Scientist: How does an antibody grip a helical surface where greasy side chains lie among acids and an arginine, without burying a charge that has no partner? That is the problem on this RidA family protein from Alphaproteobacteria.

The target sequence is: MAAYCRAVVEGDYIHVSGTVGADPETGEMPEDAGLQARNIFRIVKPVLEENGSGIDLVIRNRVFLTDIEHLQAVAEVLRENFADNPPANTTLLTGIPAPGAKVEIEITAKRRDA

The starting antibody Fv is: VH: QVQLQQPGAELVQPGTSVRLSCKASGYTFTDYFIHWVKQRPGQGLEWIGEILPQYGLVNYNEKFKTKATLTVDKSSSTAYMQLSSLTSEDSAVYYCTRSEIFFPPFDYWGQGTLVTVSA VL: DIQMTQSPASLSASVGETVTITCRASGNILILLAWYQQKQGKSPQLLVYNAKKLADGVPSRFSGSESGTQYSLKINSLQPEDFGSYYCQHYKNLPYTFGSGTKLELK

Colleague: All structures and outcomes here are computed, with no experimental check. Numbering runs sequentially along each chain, and residues marked heavy or light are the antibody's. Initially the heavy chain covers target Ile68, Leu71, Ala75 and Leu78, while the light chain meets the more polar stretch from Glu76 to Asp84.

Scientist: What does heavy L57Y/F103W do?

Colleague: This variant is predicted to bind more tightly and becomes the running best. Heavy Leu57 rests only on target Leu71, whereas Tyr57 also reaches Ile68 and hydrogen-bonds to the Gln72 backbone. Heavy Phe103 has no stable contact, but Trp103 lies against target Arg79, Phe82, Ala83 and Pro86. Both larger side chains plausibly cover unused surface, so the credit stays shared.

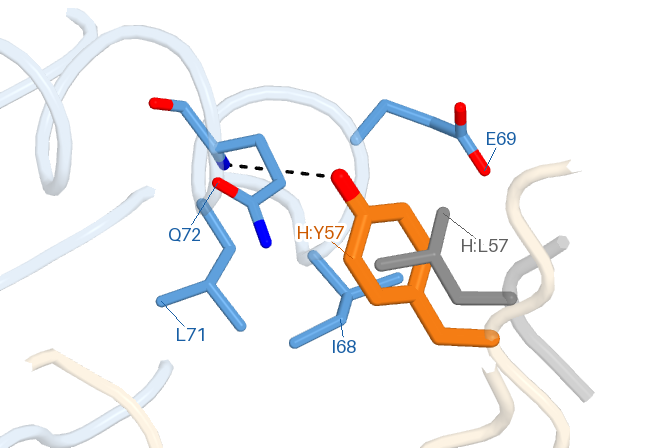
Heavy L57Y beside target Ile68, Glu69, Leu71 and Gln72, with the old side chain gray, the new one orange and target residues blue. The close-ups each come from a single predicted structure, whose polar contacts are dashed; only those that persist from model to model count as bonds in the text.

Scientist: On that background, what about heavy L52F/light N50D?

Colleague: The modelled interaction gets weaker. Heavy Leu52 grazes target Ile68 and Leu71, and Phe52 grazes only Ile68. Light Asp50 loses the hydrogen bond from Asn50 to the target's Ala83 backbone. A carboxylate near a backbone carbonyl and target Asp84 may be unwelcome.

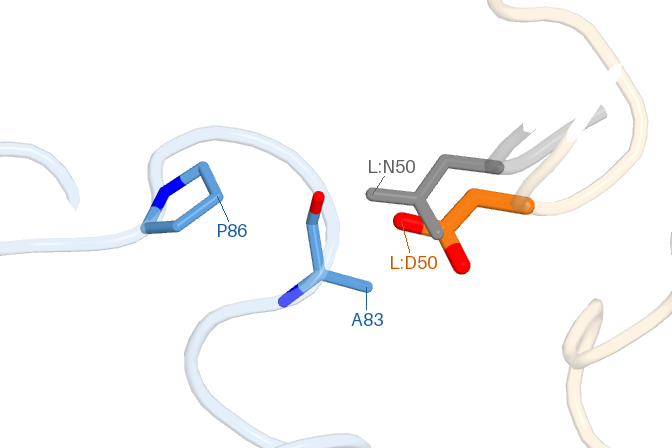
Light N50D near target Ala83 and Pro86.

Scientist: And heavy Y55L/light L94R?

Colleague: Predicted binding is much weaker. Heavy Leu55 keeps the tyrosine's contacts with target Ile68 and Leu93, and light Arg94 still lies against target Gln72. Heavy Tyr57 loses its hydrogen bond, but the contacts hardly explain so large a drop.

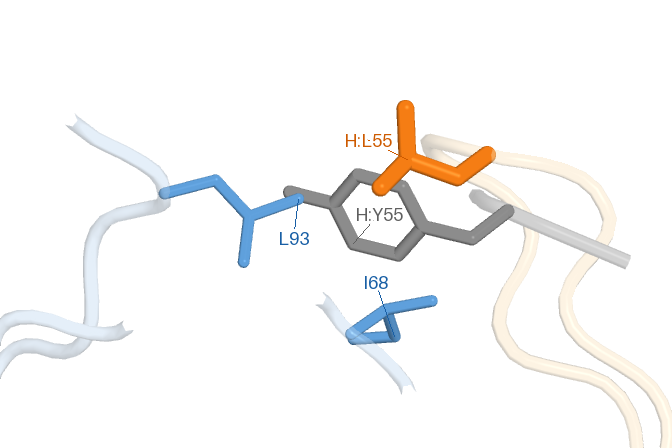
Heavy Y55L beside target Ile68 and Leu93.

Scientist: How does heavy Y57M/W103L fare?

Colleague: It is computed to be strongly unfavorable. Heavy Met57 holds only target Ile68, giving up Leu71 and Gln72, while heavy Leu103 finds no lasting contact. Heavy Phe33 also leaves target Leu71. Hydrophobicity alone seems a poor substitute for the reach of these rings.

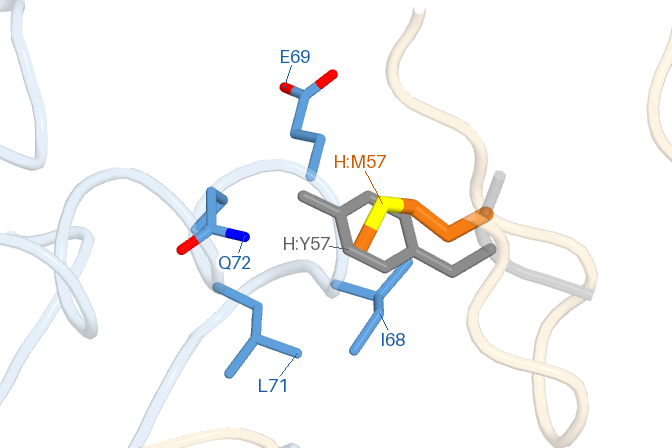
Heavy Y57M with target Ile68, Glu69, Leu71 and Gln72.

Scientist: What happens with heavy F102R/light L94R?

Colleague: The pair is expected to hurt badly, and the complex has no reliable placement. In the running best, heavy Phe102 sits among target Leu71, Ala75, Leu78, Asn89 and Thr91. Burying a charge there would probably be costly, though light Arg94 also appears in an earlier large loss.

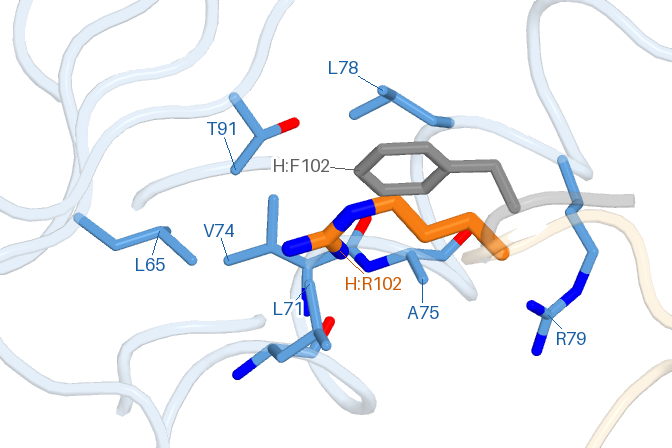
Heavy F102R laid onto the earlier design's pose, near target Leu71, Ala75, Leu78 and Arg79.

Scientist: What about heavy L52W/light Y96E?

Colleague: That variant is predicted to bind more weakly. Heavy Trp52 settles against target Ile68, Leu71 and Thr91, but heavy Tyr55 leaves Ile68 and heavy Tyr57 loses its hydrogen bond. Light Glu96 loses the tyrosine's faint contact with target Gln72 and Arg79. The tryptophan may gain its place at its neighbors' expense.

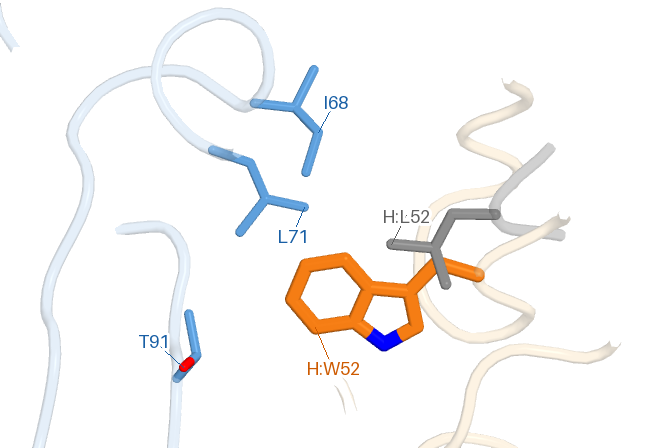
Heavy L52W beside target Ile68, Leu71 and Thr91.

Scientist: And heavy Y57R/light K53N?

Colleague: The modelled interaction gets far weaker. Heavy Arg57 retains only target Ile68, and light Asn53 loses the lysine's packing and backbone hydrogen bond at target Asp84. Heavy Glu50 also releases target Gln72. Both ends of the interface apparently loosen.

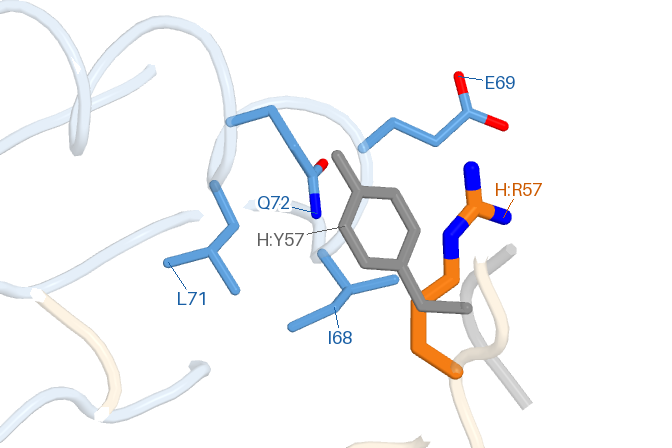
Heavy Y57R near target Ile68, Glu69, Leu71 and Gln72.

Scientist: What comes of heavy F102I/P104Y?

Colleague: Predicted binding stays about the same, so the running best stands. Heavy Ile102 covers less than phenylalanine but keeps target Ala75, Leu78 and a backbone hydrogen bond to Arg79. Heavy Tyr104 only brushes Arg79, where proline sits snugly. Heavy Trp103 spreads onto target Leu78, Pro87 and Asn89, perhaps compensating.

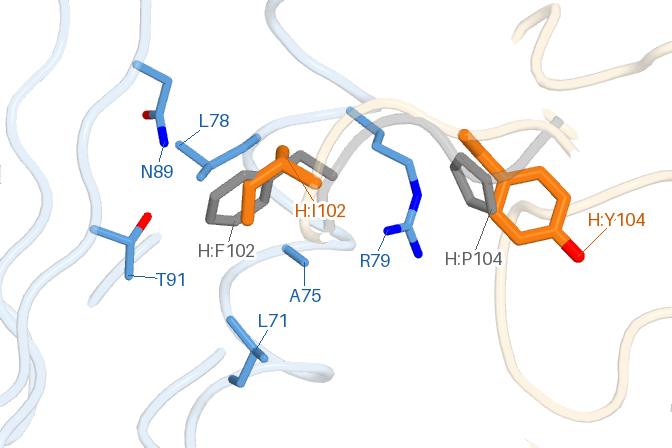
Heavy F102I/P104Y with target Leu71, Ala75, Leu78 and Arg79.

Scientist: How about light Y91H/L94Q?

Colleague: Little difference is computed. Light His91 loses the backbone hydrogen bond to target Arg79, and light Gln94 merely skims target Gln72, which leucine leans on. Neither original contact seems essential.

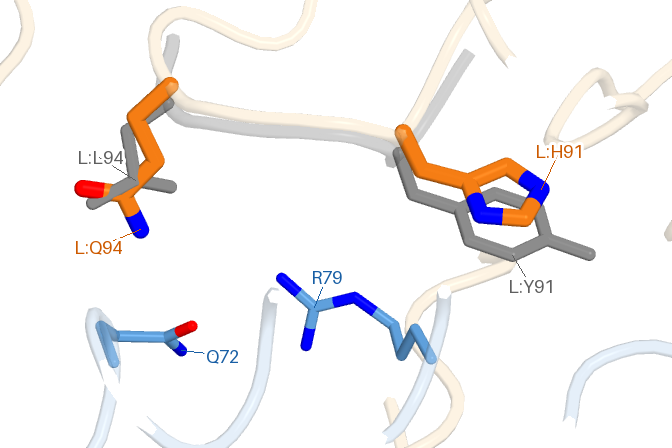
Light Y91H/L94Q beside target Gln72 and Arg79.

Scientist: What does heavy Y55R/light N50G do?

Colleague: The modelled interaction is essentially unchanged. Heavy Arg55 keeps target Leu93 but not Ile68. Light Gly50 gives up the hydrogen bond to target Ala83, while light Ile31 and Leu32 gain contact with target Asp84 and Ala83, respectively. That bond looks dispensable, so its loss alone probably doesn't explain the aspartate variant.

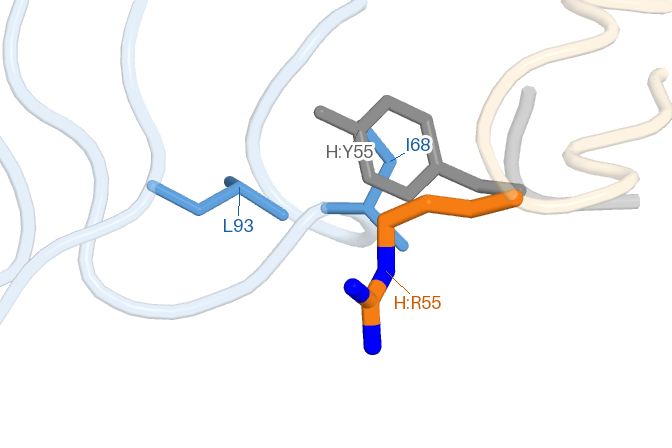
Heavy Y55R near target Ile68 and Leu93.

Scientist: And heavy Y57L/F102T?

Colleague: Together they are expected to hurt. Heavy Leu57 touches only target Ile68. Heavy Thr102 preserves target Leu78 and the backbone bond to Arg79, but leaves Leu71, Ala75, Asn89 and Thr91. Threonine may be too small and polar there, though the missing tyrosine could also account for the loss.

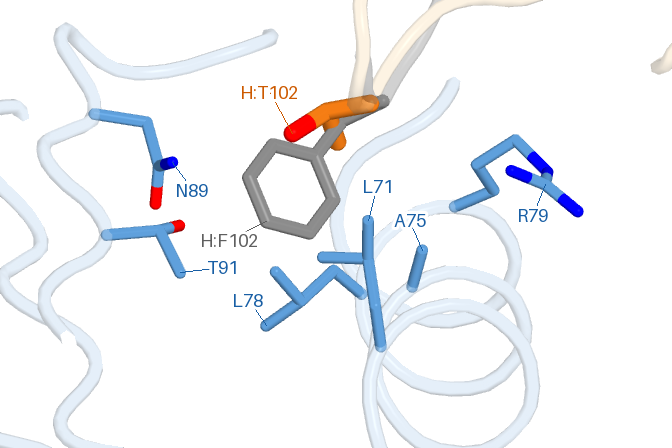
Heavy F102T among target Leu71, Ala75, Leu78 and Arg79.

Scientist: What about heavy Y57V/light I31V?

Colleague: This variant is predicted to bind much more weakly. Heavy Val57 reaches target Ile68 but neither Leu71 nor Gln72. Light Val31, a carbon shorter than isoleucine, now only grazes target Ala83 and Asp84. Both side chains appear to fall short.

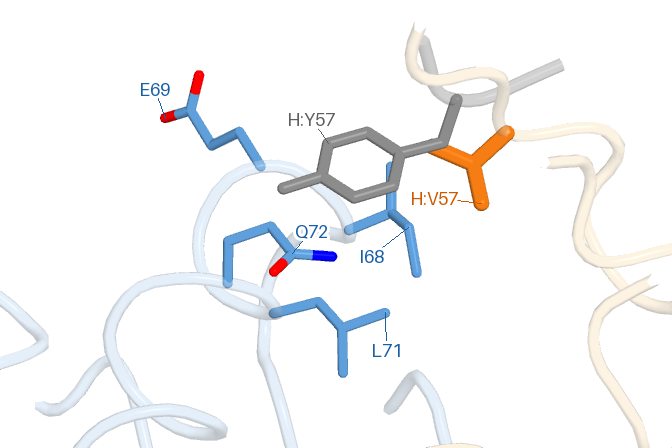
Heavy Y57V with target Ile68, Glu69, Leu71 and Gln72.

Scientist: How does heavy I101L/light N50S compare?

Colleague: It is computed to be roughly neutral. Heavy Leu101 rests on target Leu71 as isoleucine does, and light Ser50 preserves the hydrogen bond to the target's Ala83 backbone. Each replacement seems to do the same job.

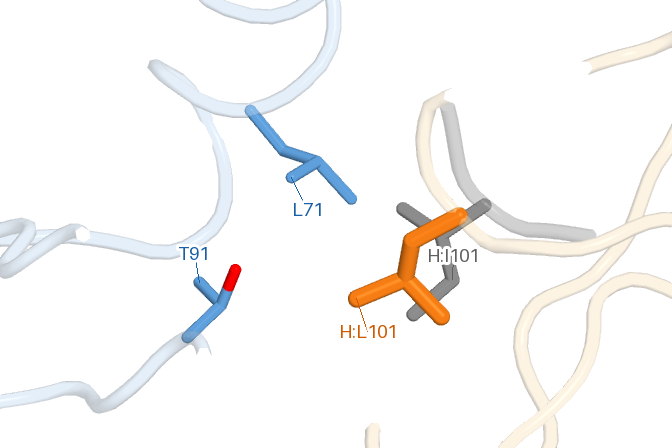
Heavy I101L beside target Leu71 and Thr91.

Scientist: And heavy F33V/light K53Y?

Colleague: Weaker binding is predicted. Heavy Val33 loses the phenylalanine's contact with target Leu71. Heavy Tyr57 also leaves Leu71, and both it and heavy Glu50 lose their bonds to target Gln72. Light Tyr53 still touches and hydrogen-bonds to target Asp84, so I suspect the heavy change, with the ring at 33 supporting its neighbors.

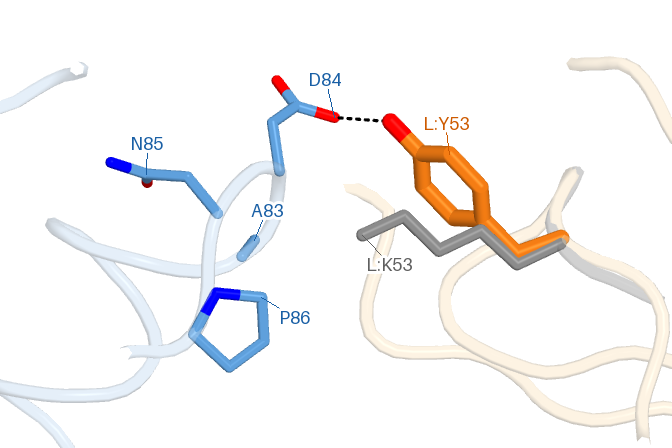
Light K53Y near target Ala83, Asp84, Asn85 and Pro86.

Scientist: What happens with heavy F102L/P105Y?

Colleague: The variant is predicted to bind more tightly, and it becomes the running best. Heavy Leu102 keeps target Ala75, Leu78, Asn89 and the backbone bond to Arg79, while leaving Leu71 and Thr91. Neither proline nor tyrosine at heavy 105 holds the target. Light Ile31 gains target Asp84, but heavy Glu50 and light Tyr91 lose hydrogen bonds. The contacts don't explain the gain, though replacing proline might let the loop settle differently.

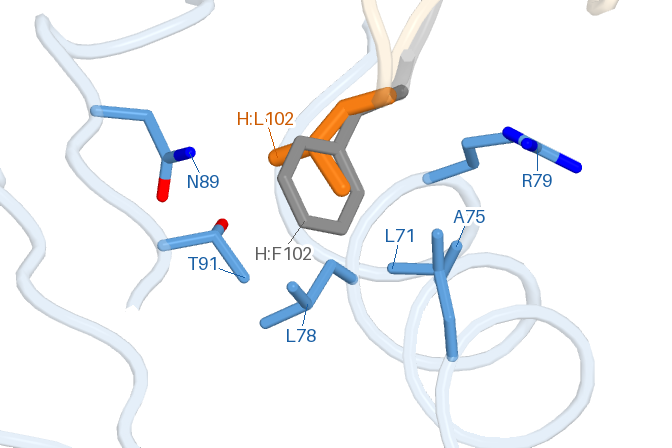
Heavy F102L among target Leu71, Ala75, Leu78, Arg79 and Asn89.

Scientist: With those carried forward, what about heavy V58T/light N93R?

Colleague: No clear change in binding is expected, and the running best stays. Heavy 58 has no stable target contact either way, and light Arg93, like asparagine, only skims target Glu76. Light Lys92 gains a salt bridge to Glu76 and heavy Glu50 regains target Gln72, but these exposed polar contacts may be worth little against competing water.

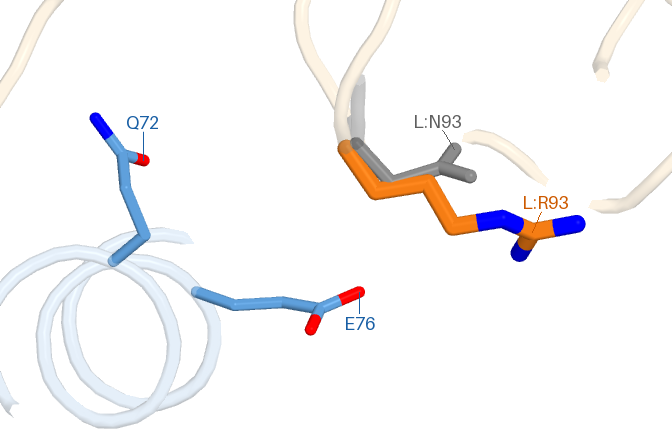
Light N93R near target Gln72 and Glu76.

Scientist: And heavy Y57L/W103F?

Colleague: Restoring these starting residues is computed to be strongly unfavorable. Heavy Tyr57 now spans target Ile68, Glu69 and Leu71, whereas leucine keeps only Ile68. Heavy Phe103 touches the same residues as tryptophan, though with a smaller ring, and light Lys92 loses its salt bridge to target Glu80. Position 57 shows the more obvious damage, but the changes aren't separated.

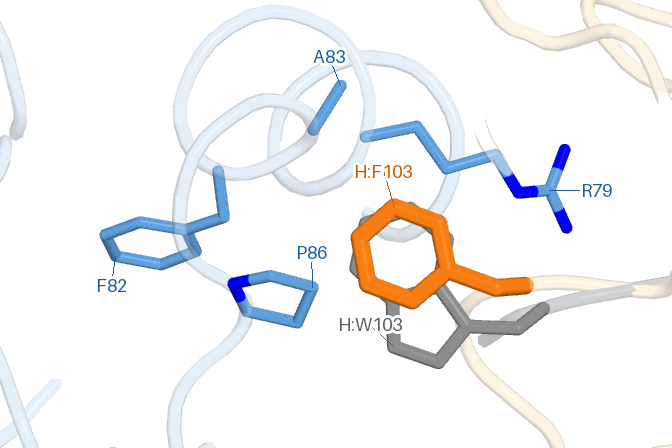
Heavy W103F beside target Arg79, Phe82, Ala83 and Pro86.

Scientist: Which design is best overall?

Colleague: The one carrying heavy L57Y/F102L/F103W/P105Y. It is predicted to bind far more tightly than the start, with a confidently modelled interface.

Its sequence is: VH: QVQLQQPGAELVQPGTSVRLSCKASGYTFTDYFIHWVKQRPGQGLEWIGEILPQYGYVNYNEKFKTKATLTVDKSSSTAYMQLSSLTSEDSAVYYCTRSEILWPYFDYWGQGTLVTVSA VL: DIQMTQSPASLSASVGETVTITCRASGNILILLAWYQQKQGKSPQLLVYNAKKLADGVPSRFSGSESGTQYSLKINSLQPEDFGSYYCQHYKNLPYTFGSGTKLELK

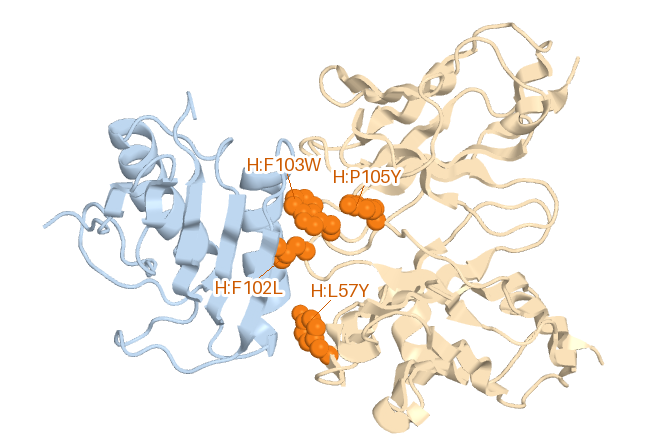
The final complex, with the target pale blue, the binder pale orange and side chains that differ from the start as orange spheres.

Scientist: So what does this target want from a binder?

Colleague: The predictions favor broad rings flanking a hydrophobic center. Tyrosine at heavy 57 covers target Ile68 and Leu71, and every variant replacing it fares worse, always alongside another change. Tryptophan at heavy 103 covers target Arg79 through Pro86. Between them, heavy 102 suits a sizable nonpolar side chain against target Ala75 and Leu78, with leucine favored in company with heavy Tyr105. Heavy Phe33 and an aliphatic residue at heavy 101 complete the cover on target Leu71.

On the light chain, the predictions support keeping Ile31 and Lys53 by target Ala83 and Asp84, and Lys92 by Glu80, while small neutral residues are tolerated at light 50. With the caveat that changes come in pairs, they argue against arginine at heavy 102 or light 94, acids at light 50 or 96, and bulky rings at heavy 52.